# Substitutions in a minibinder against an Enterococcus DUF2007 protein

A phenylalanine on a target loop stands out at this site, surrounded by side chains from two binder helices. The target is a DUF2007 domain-containing protein from Enterococcus, and its partner is a 64-residue minibinder.

Target: MKDKPQMIRASIDTRFLNQYIKMLIPAIQRKFDVEPGIEGSLFSETNSIDEMHILFLSTDEQAQDIFDFINSKWQFESEPILAS

Starting binder: SPIREYLRRVAESLQRRLRALSSDTPQVRKAKSTVQMLLDHLQYFTESVLEENLSKIERFIDRQ

Here is the predicted structure of the unmutated complex.
Amino acid sequence: MKDKPQMIRASIDTRFLNQYIKMLIPAIQRKFDVEPGIEGSLFSETNSIDEMHILFLSTDEQAQDIFDFINSKWQFESEPILAS
Amino acid sequence: SPIREYLRRVAESLQRRLRALSSDTPQVRKAKSTVQMLLDHLQYFTESVLEENLSKIERFIDRQ
């Protein structure tokens, strides 16, 4: 099984963006032993929801497990999308 | 990383400029919150996302 670049796209309510980064990213790092990074458009003058990309190296199977973990924590109208 | 340290200094400068603005609009509050989030979690953001979003905030400040 072979690690490759993975990406999860998520729309995040700006009211909770800091909490998601503070809590979710370290939890992924600890649980799955990956080094996740954040990319995306985090500032928009007109939108209350920003797009975040979570990037990491993993197998496809582990990426699915990470997606399922994130989705189990997601409590808002928008759903994350595994795009790799 | 010299680039991350430079971007930290840019973010701190923008934060000071935002605090100096007299207006307290939702957009100004969002810009303040975004800069603080970038500073608090600098290690998790790529240099590309830091530069892009700090540039957006700078242009927003310039228009205020």
């Amino acid at each position: 099984m072979k690690d490759k670049p993975q990406m999860i796209r998520a729309s995040i309510d700006t009211r909770f963006l800091n909490q998601y980064i503070k809590m979710l990213i370290p939890a992924i790092q600890r649980k799955f032993d990956v080094e996740p990074g954040i990319e995306g458009s985090l500032f928009s003058e007109t939108n209350s929801i920003d797009e975040m990309h979570i990037l990491f190296l993993s197998t496809d199977e582990q990426a699915q497990d990470i997606f399922d973990f994130i989705n189990s924590k997601w409590q808002f109208e928008s759903e994350p999308i595994l795009a790799s | 990383s010299p680039i991350r340290e430079y971007l930290r200094r840019v973010a701190e400068s923008l934060q000071r400029r935002l605090r100096a603005l007299s207006s307290d609009t939702p957009q100004v509050r969002k810009a303040k919150s975004t800069v603080q989030m970038l500073l608090d979690h600098l290690q998790y953001f790529t240099e590309s996302v830091l530069e892009e979003n700090l540039s957006k905030i700078e242009r927003f400040i310039d228009r205020q």

All structures and outcomes here are computed, not measured. Each mutant is compared with the parent sequence, the best design so far.

## T46F

The binder's loop residue Thr46 hydrogen-bonds to target Glu39 and pairs backbones with Ile38. If T46F were made, would predicted binding suffer?

Prediction: No, it would hold steady. Phenylalanine keeps the backbone bond and reaches target Gly37 and Leu55, perhaps offsetting the lost Glu39 hydrogen bond. The parent sequence stays.

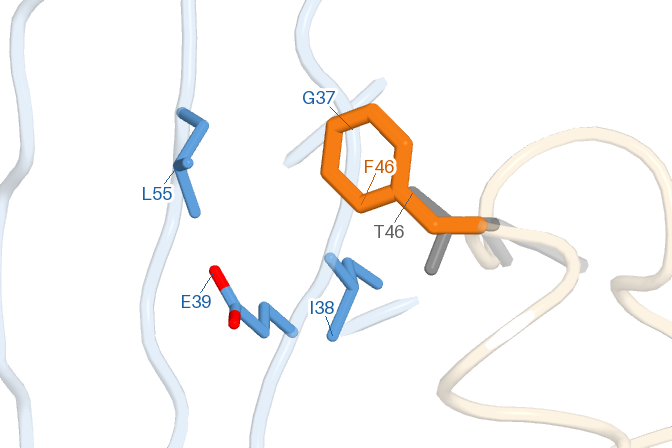
T46F, with the old side chain gray, the new one orange, and target Gly37, Ile38, Glu39 and Leu55 blue. These views use one predicted model apiece and draw its polar contacts as dashes; only those that persist from model to model count as bonds in the text.

## M37S

Met37, in binder helix 2, lies against target Leu17, Asn18, Ile21 and Leu42. Would M37S tighten or loosen the modelled grip?

Prediction: Loosen it. No reliable pose emerges. A small polar group may suit this largely oily patch poorly.

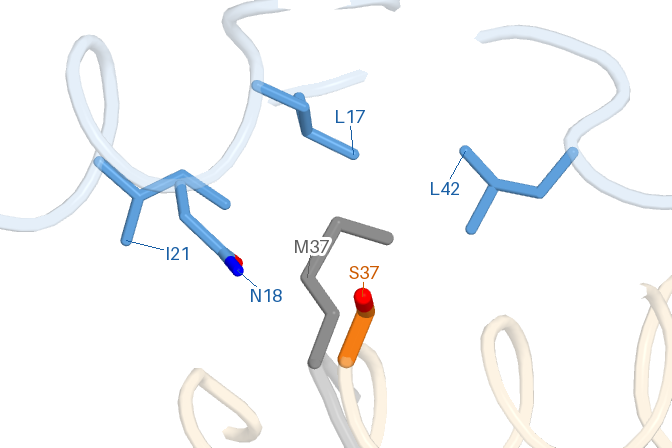
M37S with target Leu17, Asn18, Ile21 and Leu42.

## H41N

Binder His41, in helix 2, hydrogen-bonds to target Asn18 and touches Ile21 and Lys22. Is H41N expected to hold the target more firmly?

Prediction: Yes, more firmly. Asparagine keeps the Asn18 and Ile21 contacts, while binder Asp40 gains a hydrogen bond to target Asn18 and a salt bridge with Lys22. The smaller amide may make room for its neighbour. H41N is kept.

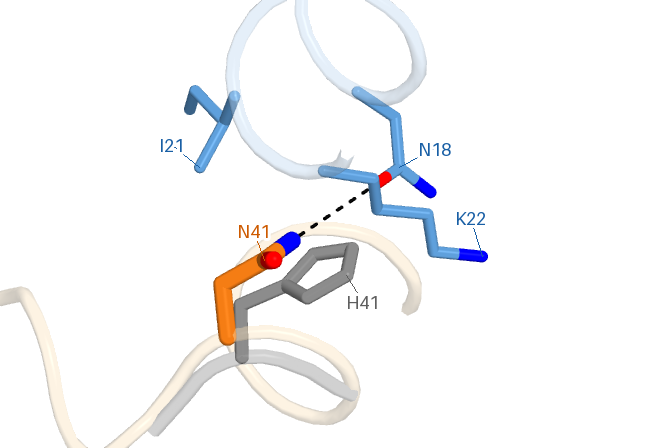
H41N with target Asn18, Ile21 and Lys22.

## N41S

The binder's new Asn41 contacts target Asn18 and Ile21. If N41S were made, would computed binding suffer?

Prediction: Yes, it would suffer. The binder's placement becomes uncertain, possibly because serine is too short to reach both partners.

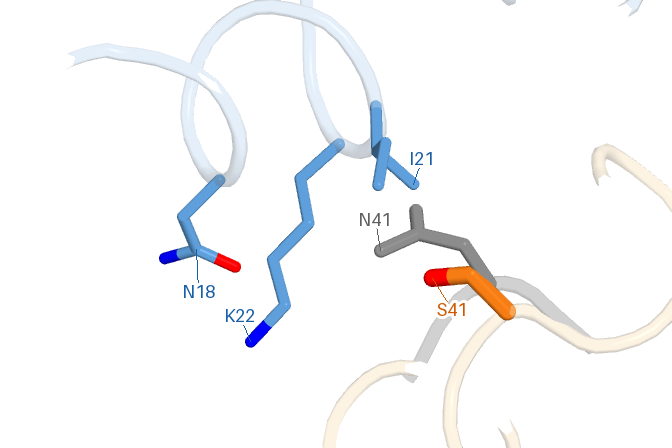
N41S with target Asn18, Ile21 and Lys22.

## Y44T

Tyr44, ending binder helix 2, rests on target Ile25 and Ile38 and hydrogen-bonds to Gln29 and the Ile38 backbone. Would Y44T tighten or loosen the predicted grip?

Prediction: Loosen it. The mutant finds no convincing position. Threonine probably cannot cover the isoleucines as a ring does.

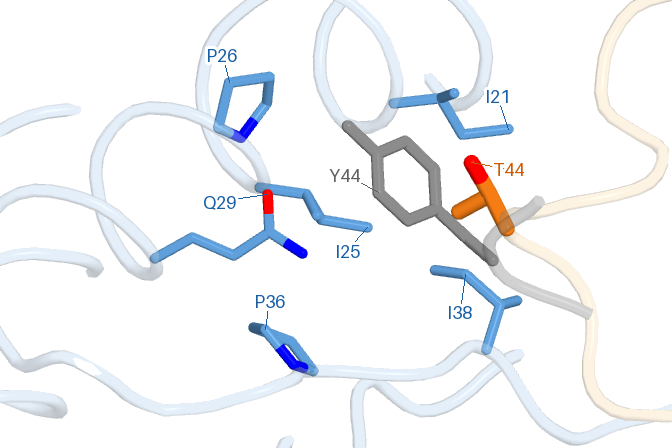
Y44T with target Ile25, Gln29, Ile38 and their neighbours.

## S33A

Ser33, in binder helix 2, makes no lasting target contact. Does S33A leave the modelled target bound more firmly?

Prediction: Yes, more firmly. Alanine only grazes target Thr14, so contacts explain little, though its preference for helices may help. S33A is carried forward.

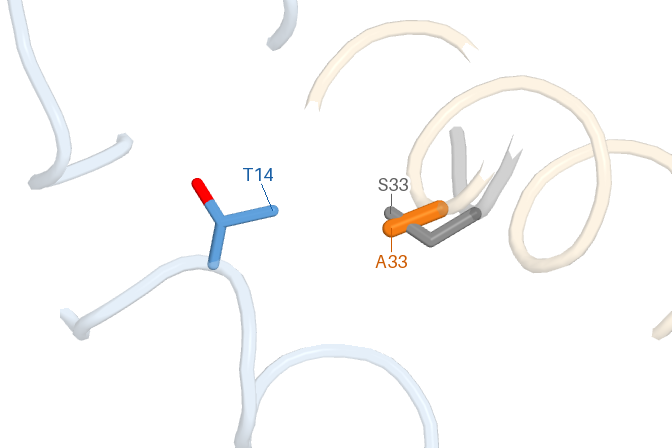
S33A with target Thr14.

## K56M

Lys56, in binder helix 3, hydrogen-bonds to target Ser41. If K56M were made, would predicted binding suffer?

Prediction: Yes, greatly. Methionine leans on target Phe43 without bonding to Ser41, and binder Gln27 loses touch with target Glu45. Oily contact apparently cannot replace lysine's polar tip.

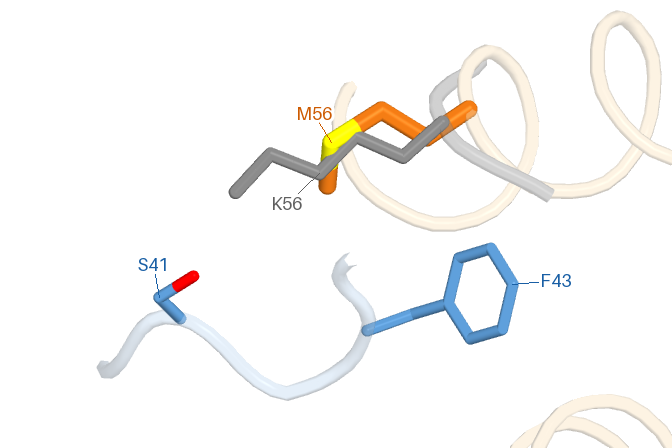
K56M with target Ser41 and Phe43.

## T25S, K30V and T34S

In binder helix 2, Lys30 touches target Thr14 and Phe43, bonds to the Ser44 and Asn47 backbones, and forms a salt bridge with Asp50. Binder Thr34 also meets target Phe43, while the binder's loop residue Thr25 has no regular partner. Would T25S, K30V and T34S together tighten or loosen the computed grip?

Prediction: Loosen it sharply. Binder Val30 retains only target Phe43, though binder Ser34 adds a bond to the target's Leu42 backbone. Losing lysine's polar network is the likeliest cause, but no substitution is tested alone.

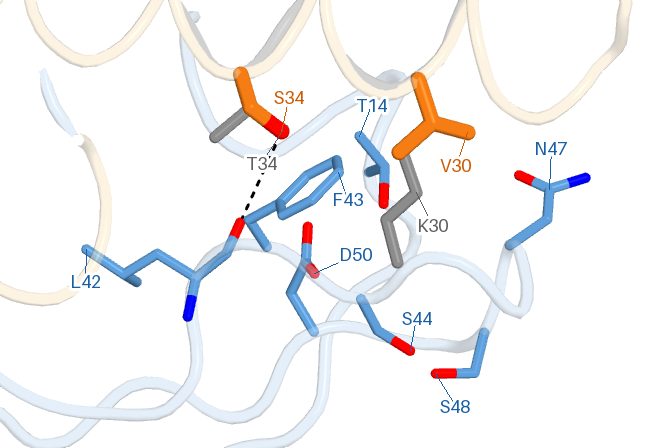
K30V and T34S with target Thr14, Leu42, Phe43, Ser44, Asn47 and Asp50.

## T46L

Binder Thr46 now simply rests against target Glu39. Is T46L expected to hold the target more firmly?

Prediction: No, far less firmly. No dependable pose results. Since phenylalanine is tolerated, size alone is an unlikely cause; leucine's branched shape may fit badly.

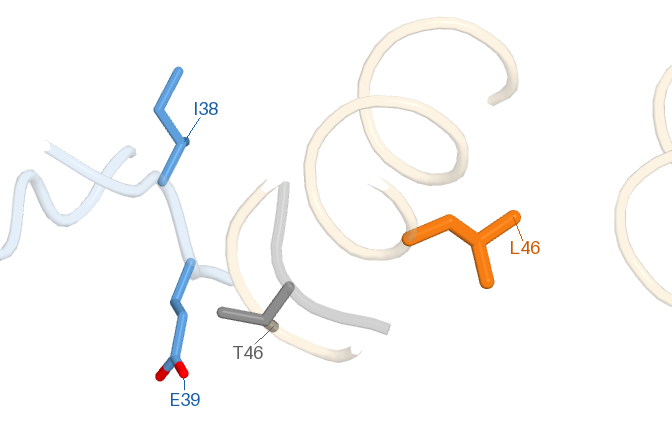
T46L, laid onto the parent's pose, with target Ile38 and Glu39.

## L38F, D40P and Y44K

Along binder helix 2, Leu38 brushes target Leu42, Asp40 bonds to target Asn18 and Lys22, and Tyr44 covers target Ile25 and Ile38. If L38F, D40P and Y44K were made, would modelled binding suffer?

Prediction: Yes, severely. The binder cannot be placed reliably. Proline may disrupt the helix and lysine removes an aromatic surface, but the effects cannot be separated.

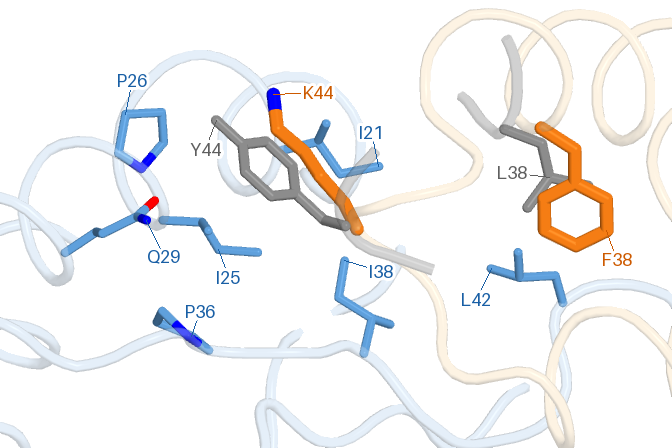
Y44K and L38F with target Ile21, Ile25, Ile38, Leu42 and their neighbours.

## Q36E, M37F and S55R

Binder Gln36 skims target Asn18, binder Met37 occupies the patch around target Ile21, and Ser55 in binder helix 3 has no consistent contact. Would Q36E, M37F and S55R tighten or loosen the predicted grip?

Prediction: Loosen it greatly. No clear arrangement emerges. A rigid ring might crowd the patch, although either new charge could contribute.

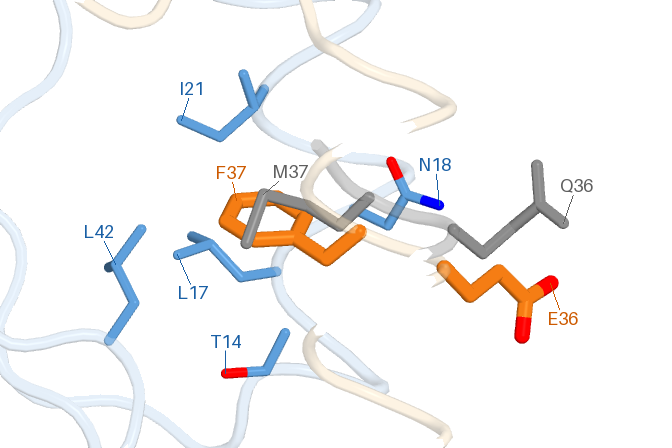
M37F and Q36E with target Thr14, Leu17, Asn18, Ile21 and Leu42.

## V49T

Val49, in binder helix 3, sits against target Glu39 and Gly40. Does V49T leave the modelled target bound more firmly?

Prediction: Yes, more firmly. Threonine hydrogen-bonds to the Gly40 backbone, and binder Thr46 regains its backbone bond with target Ile38. A hydroxyl on a valine-sized side chain seems to suit this polar edge. V49T joins the parent sequence.

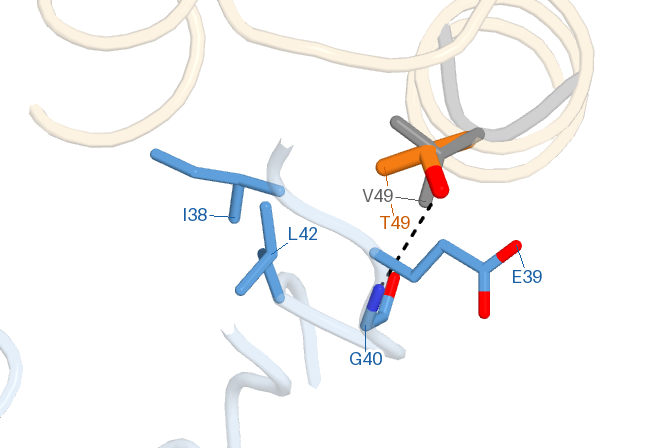
V49T with target Ile38, Glu39, Gly40 and Leu42.

## A31W

Ala31, in binder helix 2, touches target Phe43. If A31W were made, would computed binding suffer?

Prediction: Yes, badly. The pose becomes unreliable, probably because tryptophan takes the space that Phe43 occupies.

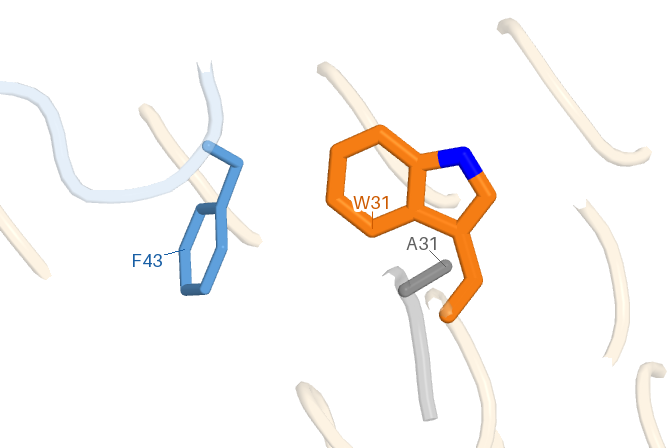
A31W with target Phe43.

## K56M with Thr49 in place

Binder Lys56 still hydrogen-bonds to target Ser41. In the updated parent sequence, would K56M tighten or loosen the predicted grip?

Prediction: Loosen it. Methionine again trades that bond for contact with target Phe43, which supports a role for the polar link.

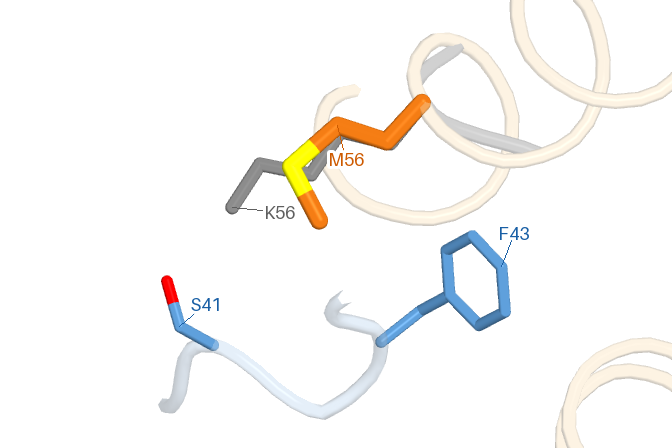
K56M with target Ser41 and Phe43.

## S55D

Binder Ser55, in helix 3, has no stable target partner. Is S55D expected to hold the target more firmly?

Prediction: No, about as firmly. Aspartate also stays clear of the target, which likely explains the indifference. Serine remains.

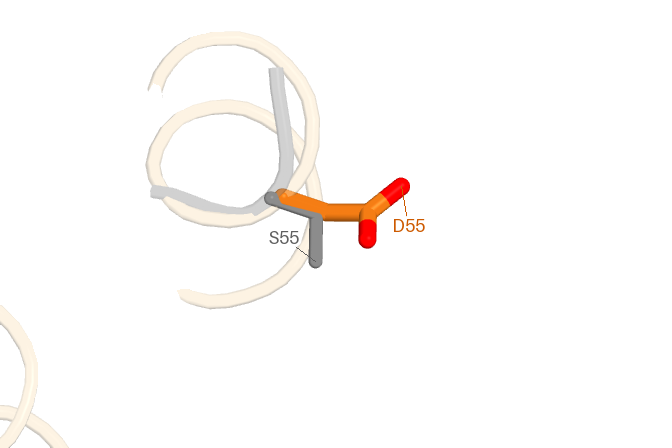
S55D, with no target residue near enough to draw.

## M37G, T46F and I57V

Binder Met37 contacts target Leu17, Asn18, Ile21 and Leu42, binder Thr46 meets target Ile38 and Glu39, and Ile57 in binder helix 3 touches target Phe43. If M37G, T46F and I57V were made, would predicted binding suffer?

Prediction: No, it would actually improve. Binder Gly37 only brushes the target, Phe46 spreads to target Gly37 and Leu55, and Val57 stays on target Phe43. Binder Lys30 and Ala33 now reach target Arg15, and binder Tyr44 reaches target Ile21. Removing bulk may let the binder settle differently, but no single substitution can take the credit, and T46F alone is neutral in the starting binder. All three are kept.

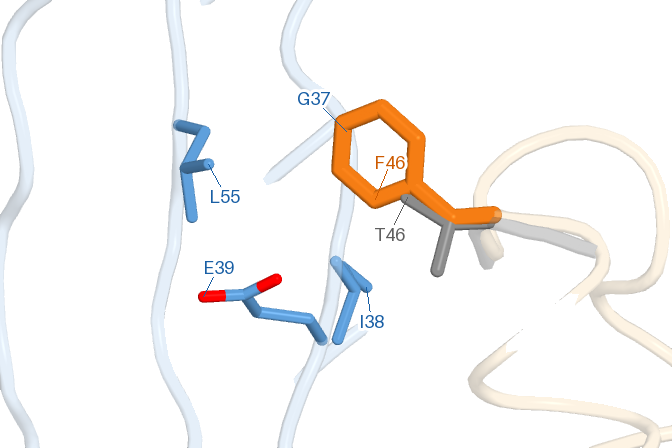
T46F with target Gly37, Ile38, Glu39 and Leu55.

## V57L

Binder Val57 lies against target Phe43. Would V57L tighten or loosen the modelled grip?

Prediction: Loosen it. Leucine still touches Phe43, but binder Lys56 loses that ring and binder Lys30 loses target Arg15. The longer side chain may nudge the helices out of position.

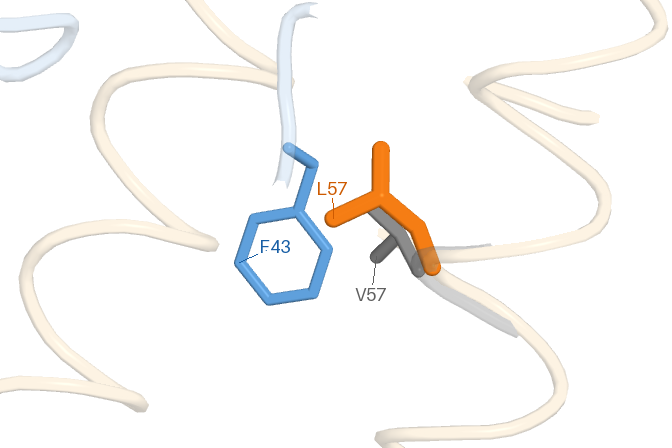
V57L with target Phe43.

## The resulting design

The best design carries S33A, M37G, H41N, T46F, V49T and I57V. It is predicted to bind far better than the start, with a confidently modelled interface.

Final binder: SPIREYLRRVAESLQRRLRALSSDTPQVRKAKATVQGLLDNLQYFFESTLEENLSKVERFIDRQ

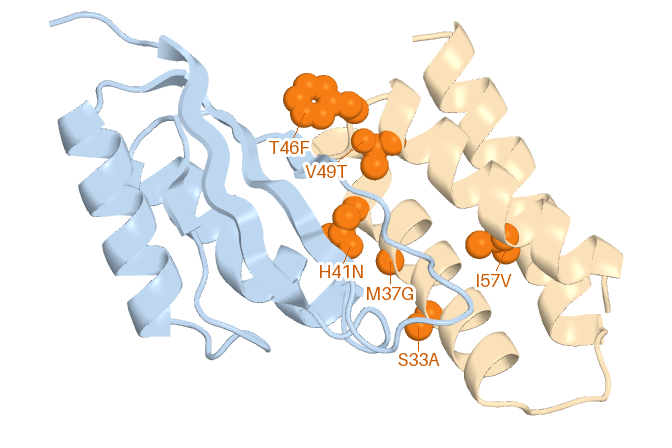
The final complex, with the target pale blue, the binder pale orange and the changed side chains as orange spheres.

## What does this target want from a binder?

The predictions favor a snug pocket around target Phe43, lined by binder Ala31, Thr34, Val57 and Phe60. Polar binder residues secure its surroundings: Lys30 pairs with target Asp50, Asn53 with the target loop's backbone, Lys56 with target Ser41, and Arg63 with target Glu45.

Around target Ile21, Ile25 and Ile38, the favored binder offers aromatic Tyr44, Phe45 and Phe46, along with backbone hydrogen bonds. It also has an amide at position 41 facing target Asn18, alanine at 33 and threonine at 49. The roles of binder Phe45, Asn53, Phe60 and Arg63 rest on modelled contacts alone.

The predictions argue against bulk at binder position 31, serine at 37 or 41, threonine at 44, leucine at 46 or 57, methionine at 56, and probably the loss of Lys30. Glycine at 37 is supported only alongside Phe46 and Val57.